Mutating a minibinder against a RiboL-PSP-HEPN domain-containing protein

The target is a RiboL-PSP-HEPN domain-containing protein from Limnothrix.

Target sequence: MQIQSDLARYICIRIAGLIETTVRDFYTEYAESKSTQNVAKYVGHKLEKFQNPDMNKLKMLATEFSESWGQELEELEEIDRLAVTSIVKTRHSIAHGGDTSISLAIVEAYYKRVLKVLLVIQNQCDITEG

Starting binder sequence: MVSPGERRLLVRLLRRFTIDLGFDPDEGTRFVDREIRRARASDMASEDILWDAIVLYYHVLVERAGRLPPLN

Predicted complex (target, then binder):
Amino acid sequence: MQIQSDLARYICIRIAGLIETTVRDFYTEYAESKSTQNVAKYVGHKLEKFQNPDMNKLKMLATEFSESWGQELEELEEIDRLAVTSIVKTRHSIAHGGDTSISLAIVEAYYKRVLKVLLVIQNQCDITEG
Amino acid sequence: MVSPGERRLLVRLLRRFTIDLGFDPDEGTRFVDREIRRARASDMASEDILWDAIVLYYHVLVERAGRLPPLN
Repeated sequence: MQIQSDLARYICIRIAGLIETTVRDFYTEYAESKSTQNVAKYVGHKLEKFQNPDMNKLKMLATEFSESWGQELEELEEIDRLAVTSIVKTRHSIAHGGDTSISLAIVEAYYKRVLKVLLVIQNQCDITEG
Repeated sequence: MVSPGERRLLVRLLRRFTIDLGFDPDEGTRFVDREIRRARASDMASEDILWDAIVLYYHVLVERAGRLPPLN
């Protein structure tokens, strides 16, 4: 059915956006908890340039905060790291009018692997007391 | 059951989803609360909760509008 292929493409784009905004939120909140308000505001403005994050961009950003954070992301399973890049590449292909054939099952698989990556970043930025 | 860290991530992602979709704050809060309650009642794994919420939301949009919004 044409609707399920369109739905898969739409959800893929939405998930790519969620990754981008959620990662910015993690680092913005980290900066706010660890620094003065004016320094945190500067970090937040720099993070507005963080867009379309493939796995290399996630690693580079994490490394700017801590060498060990970048290293921990690099130590993730290859299949989990590739899922981040696959979502971004698929979003790029769709945005350029590519005839991208993707199923809902494939997007769901990418999504579940991306959650593992986001959980690592959440733990690195853990600003809760518990 | 889900770990506390996985639950925190789920809640964050649901909230961000409602913000990105332009829900007003009260509707966003009700959406998140409803999805969390539904998941607890069903003993659903955390990764399935958000996926289900996203898919259901877009199926409802398609049923009402007959099409998906333009992609950007």

All structures here are generated by a model, and the effects on binding are predicted from them rather than measured.

The first design carries the binder mutation V55M and scores level with the starting sequence, which remains the running best. On helix 3, valine only grazes the target's I11 and L104. The longer methionine settles against L104, with no evident benefit.

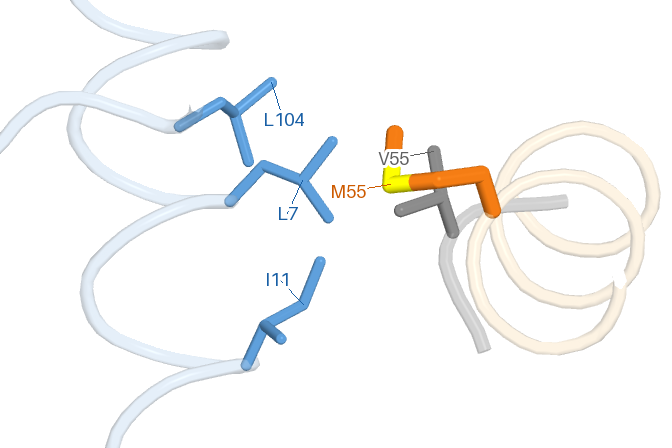
V55M beside target L7, I11 and L104, with the old side chain in gray, the new one in orange and target residues in blue. Dashes in these pictures mark polar contacts in a single prediction; the text follows the consensus of the predictions, so the two can differ.

R8Q, on helix 1, also ties with the running best and is dropped. Arginine brushes the target's Q122 and D126, whereas glutamine lies against T128 and hydrogen bonds to the backbone of I127 and E129. These new partners sit in the target's terminal loop, which may be too mobile to offer much.

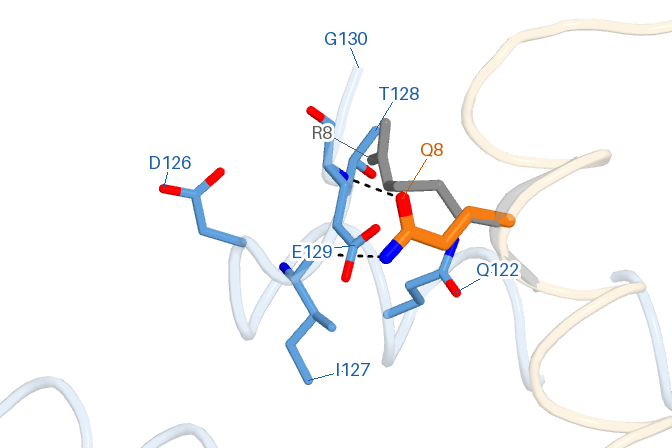
R8Q with target Q122 and the stretch from D126 to G130.

With R67K the score is essentially unchanged, so arginine stays. This binder loop position keeps its positive charge, and neither side chain makes a lasting contact with the target.

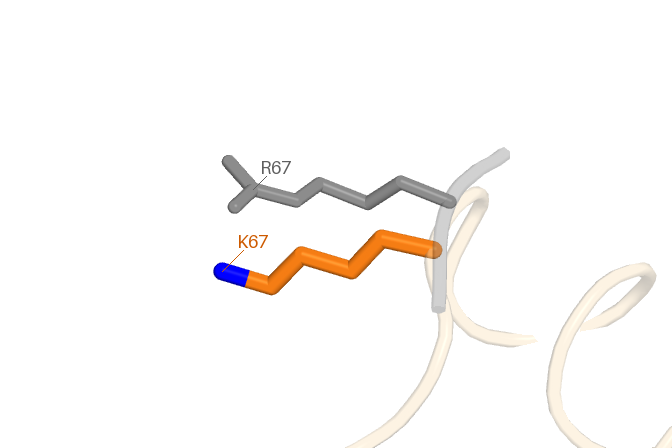
R67K, with no target residue near enough to draw.

T29S scores about the same as the running best and is set aside. It removes a methyl group from helix 2, at a site where neither threonine nor serine engages the target.

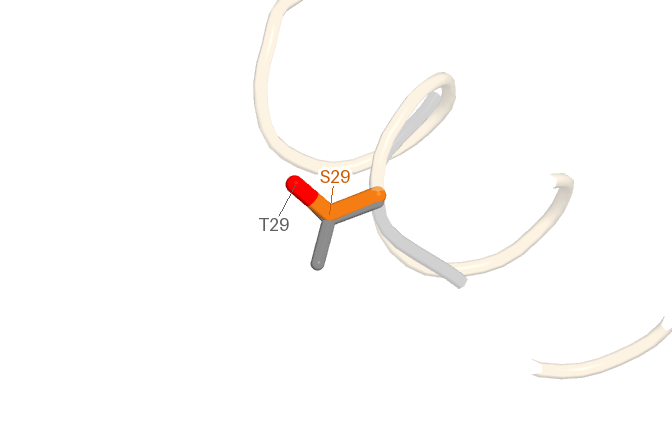
T29S, with no target residue in drawing range.

Mutating the binder's last residue, N72L, gives another tie and is not kept. A hydrophobic side chain generally needs a surface to bury itself against, and leucine finds no regular partner on the target, just as asparagine finds none.

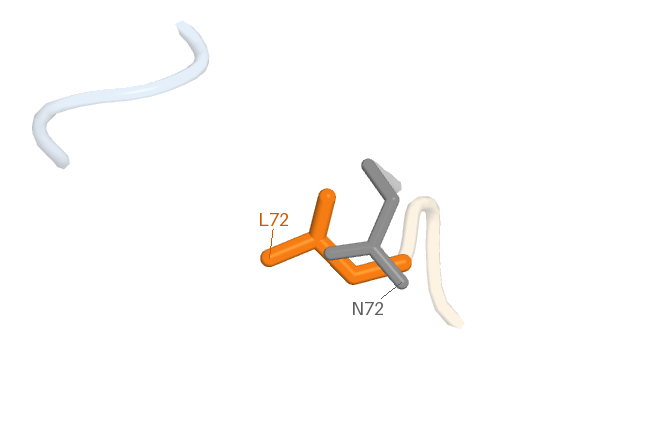
N72L, with no target residue close enough to appear.

I54M scores above the running best and takes its place. From helix 3, isoleucine rests on the target's I11, while methionine also reaches I15 and Y111. Elsewhere, binder W51 gains a backbone hydrogen bond to target Y111, and the binder's L68 and L71 lose some packing. A longer, flexible side chain plausibly fills this hydrophobic patch better as the binder currently sits.

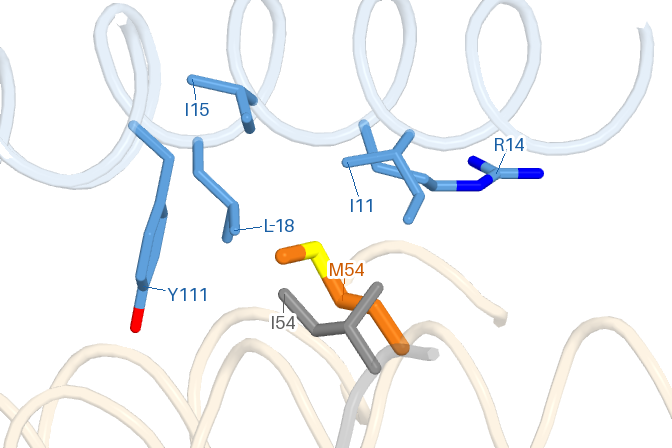
I54M among target I11, R14, I15, L18 and Y111.

Adding L21W on helix 1 leaves the design level with the running best, and leucine is retained. The broad indole leans on the target's Y10 and R14, which leucine hardly reaches. However, binder F17 loses its contact with R14 and binder M54 leaves target I15, so the gains and losses may cancel.

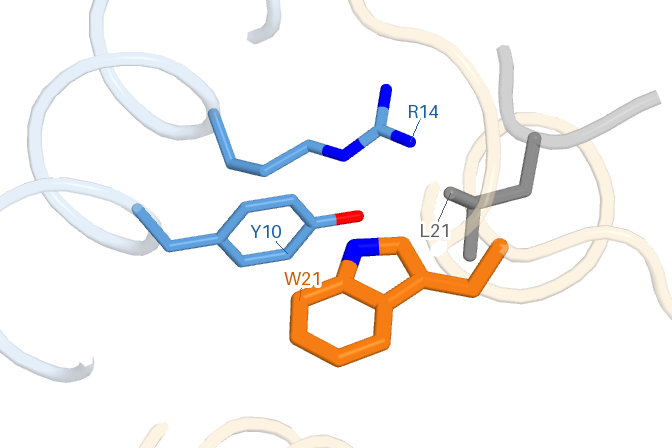
L21W next to target Y10 and R14.

The next design combines R16P and L50Y and scores far below the running best, so both are discarded. Binder R16 lies along the target's L18 and T21 and forms a salt bridge with D25, while proline merely skims L18. At binder position 50, leucine and tyrosine both contact target Y111. Proline lacks a backbone amide hydrogen and could disturb helix 1, making it the likelier culprit, but the two mutations are not tested separately.

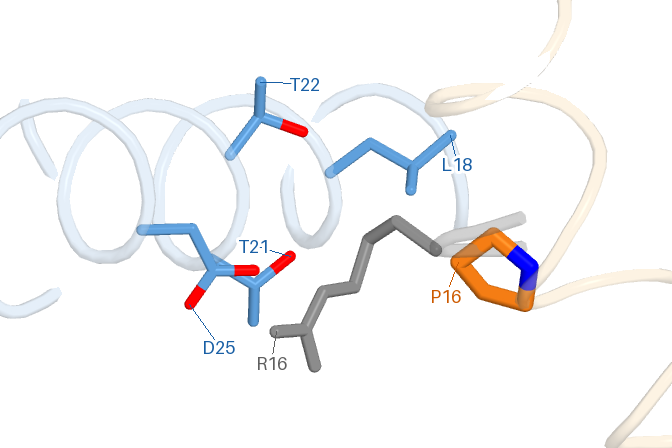
R16P with target L18, T21, T22 and D25.

L9F scores on a par with the running best and goes no further. On helix 1, leucine already nestles among the target's F26, L118 and L119. Phenylalanine extends that packing to L115 and Q122, but the backbone hydrogen bonds from binder positions 5 and 9 to Q122 disappear, as does a salt bridge between binder R8 and target D126. The ring seems to trade polar contacts for nonpolar ones.

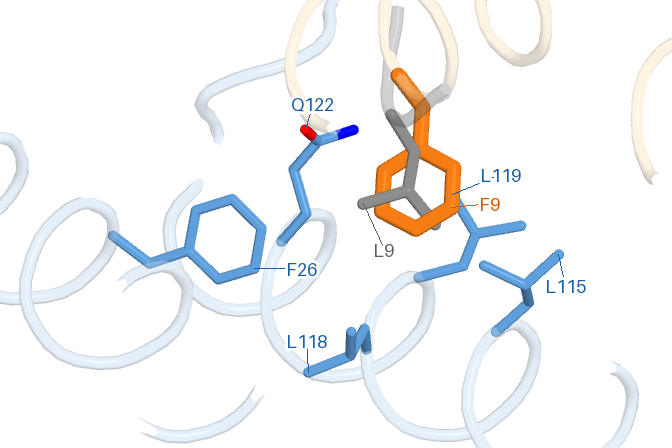
L9F amid target F26, L115, L118, L119 and Q122.

E47I makes no appreciable difference to the score and is not adopted. This helix 3 glutamate has a backbone hydrogen bond to the target's Y111, and isoleucine holds no persistent contact at all. That bond appears dispensable in this pose.

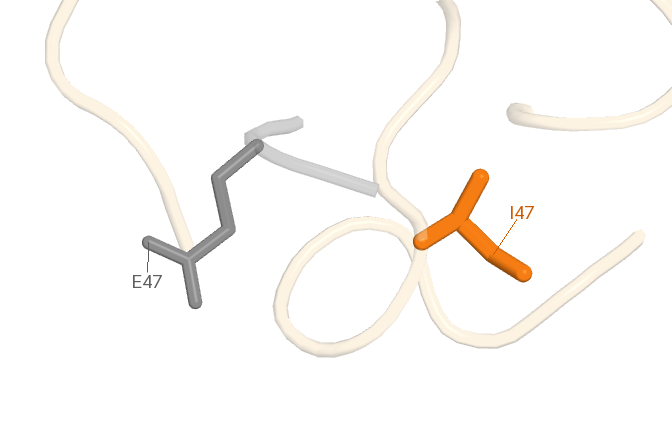
E47I, with the old binder overlaid on the new pose and no target residue near enough to draw.

Together, E6D and R16Q score above the running best, and both are carried forward. Binder position 6 stays peripheral, with glutamate brushing target L119 and aspartate brushing L115 and L119. Binder position 16 gives up the target's L18, T21 and D25 to lie against R14. The binder also shifts: its R12 now meets target L18 and hydrogen bonds to T22, its R8 reaches target I127, and its G5 and L9 lose their backbone hydrogen bonds to target Q122. The new seating may explain the gain, though neither mutation can be credited alone.

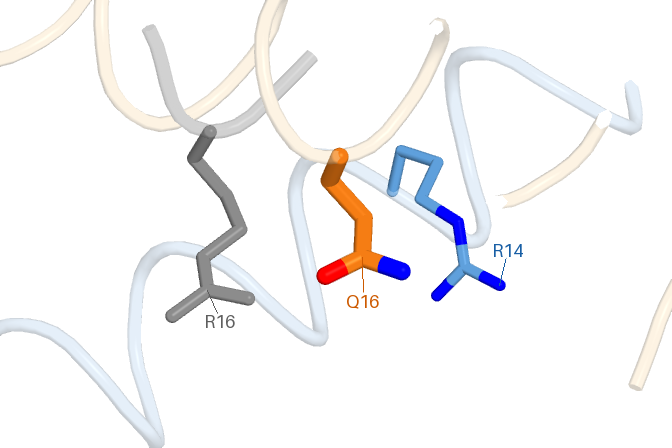
R16Q beside target R14, with the old binder overlaid on the new pose.

M54I, which restores the starting residue, scores above that design and becomes the running best. Both side chains contact the target's I11 and Y111, and binder R12 loses its packing against target L18, so the contacts do not explain the improvement. Methionine no longer reaches target I15 in the shifted pose, which suggests that its earlier advantage depended on the old seating.

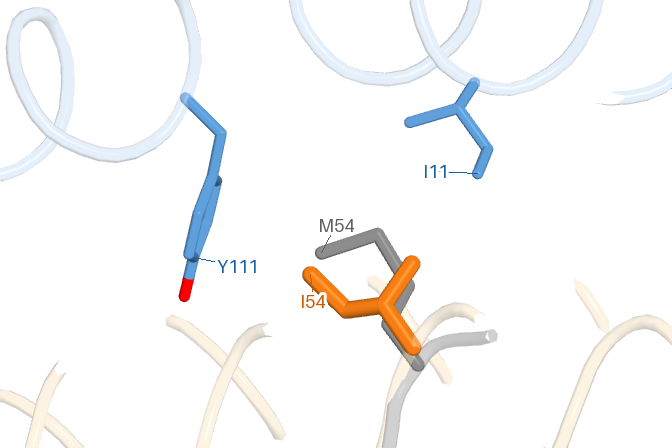
M54I against target I11 and Y111.

F17Q falls far below the running best and is rejected. The helix 1 phenylalanine presses against the target's Y10 and R14, whereas glutamine makes only glancing contact with L18. The pose moves, and binder R8 loses its hold on target Q122 and I127. A flat aromatic ring suits the faces of tyrosine and arginine, and it probably steadies the helix in a way that a flexible, polar amide cannot.

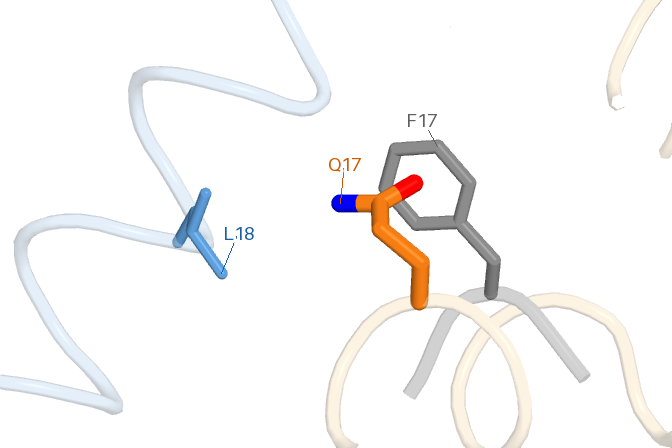
F17Q near target L18, with the old binder overlaid on the new pose.

L56A scores even with the running best, which keeps its leucine. Although the position is on helix 3, neither residue is in steady contact with the target, so trimming it presumably costs the interface little.

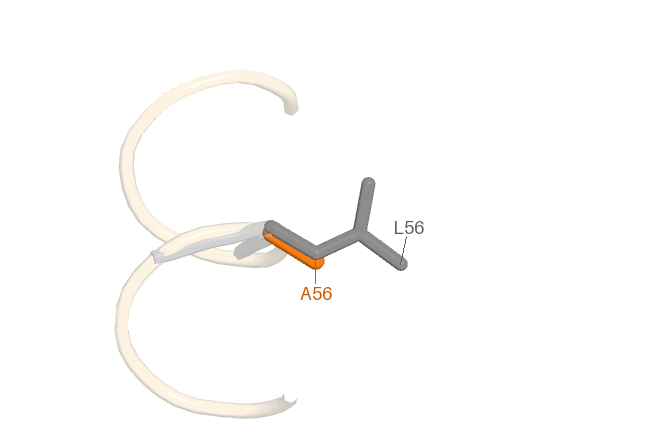
L56A, with no target residue close enough to show.

The score also holds steady with L68S, which is left out. Leucine in the binder's tail touches the target's D6, and serine lets go of it. A hydrophobic side chain against a charged aspartate is probably worth little to begin with.

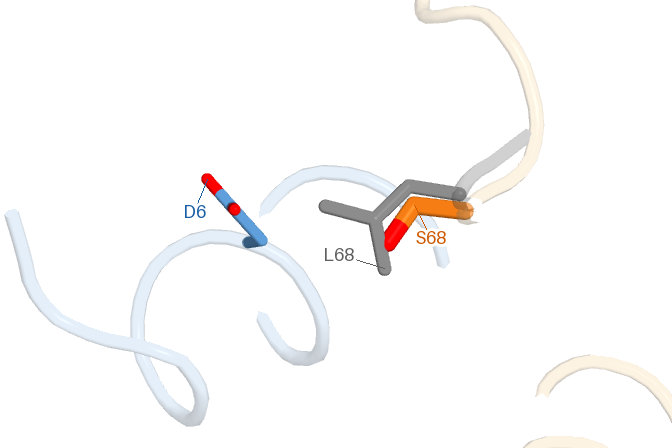
L68S alongside target D6.

E47N scores below the running best, so glutamate stays. Both residues sit against the target's K112, while farther off binder R8 loses contact with target T128 and binder L13 with target L18. Removing a negative charge near lysine may weaken the predicted attraction. Yet E47I removes the same charge harmlessly in the earlier pose, so any such preference would depend on the pose or the replacement.

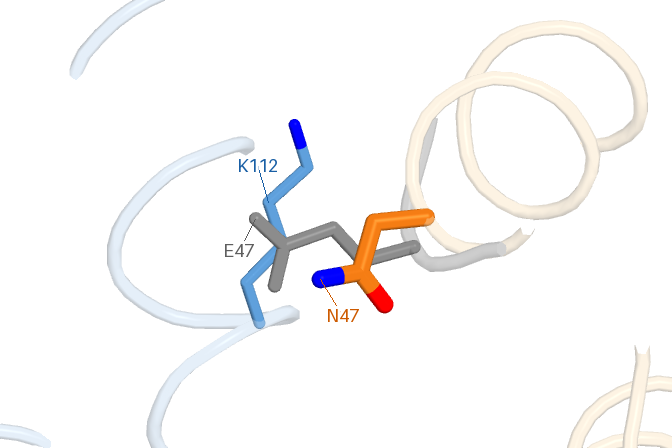
E47N beside target K112.

The best design overall is the one produced by M54I. It scores far above the start, and its interface is predicted with confidence. Because position 54 has returned to isoleucine, it differs from the start only by E6D and R16Q.

Final binder sequence: MVSPGDRRLLVRLLRQFTIDLGFDPDEGTRFVDREIRRARASDMASEDILWDAIVLYYHVLVERAGRLPPLN

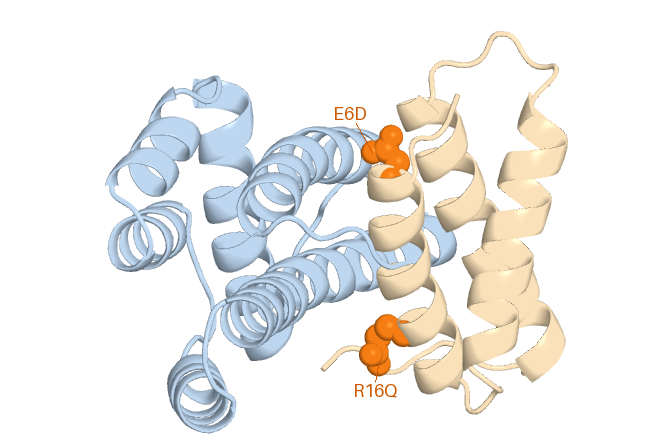
The final complex, with the target in pale blue, the binder in pale orange and the side chains changed by E6D and R16Q as orange spheres.

For this target, the predictions favor hydrophobic and aromatic side chains on two binder helices, bordered by polar contacts. On helix 1, the clearest preference is for the ring of F17 against target Y10 and R14, while binder L9 covers the patch around target F26 and L118. On helix 3, L50, W51 and I54 cover the surface around target I11 and Y111, and binder Y58 meets target L7 and Y10, although W51 and Y58 are never mutated. Position 54 suits a nonpolar residue whose best shape appears to depend on the pose.

Around that core, the favored design pairs binder R12 with target D25, binder D20 with target R14 and binder D48 with target K112, and its R8 hydrogen bonds to the target's Q122 and terminal loop. The predictions favor keeping the binder's D6 and Q16 together, with glutamate rather than asparagine at 47. They argue against glutamine at 17 and probably against proline in the middle of helix 1. Extra bulk at 9, 21 or 55 and mutations away from the interface bring no predicted gain.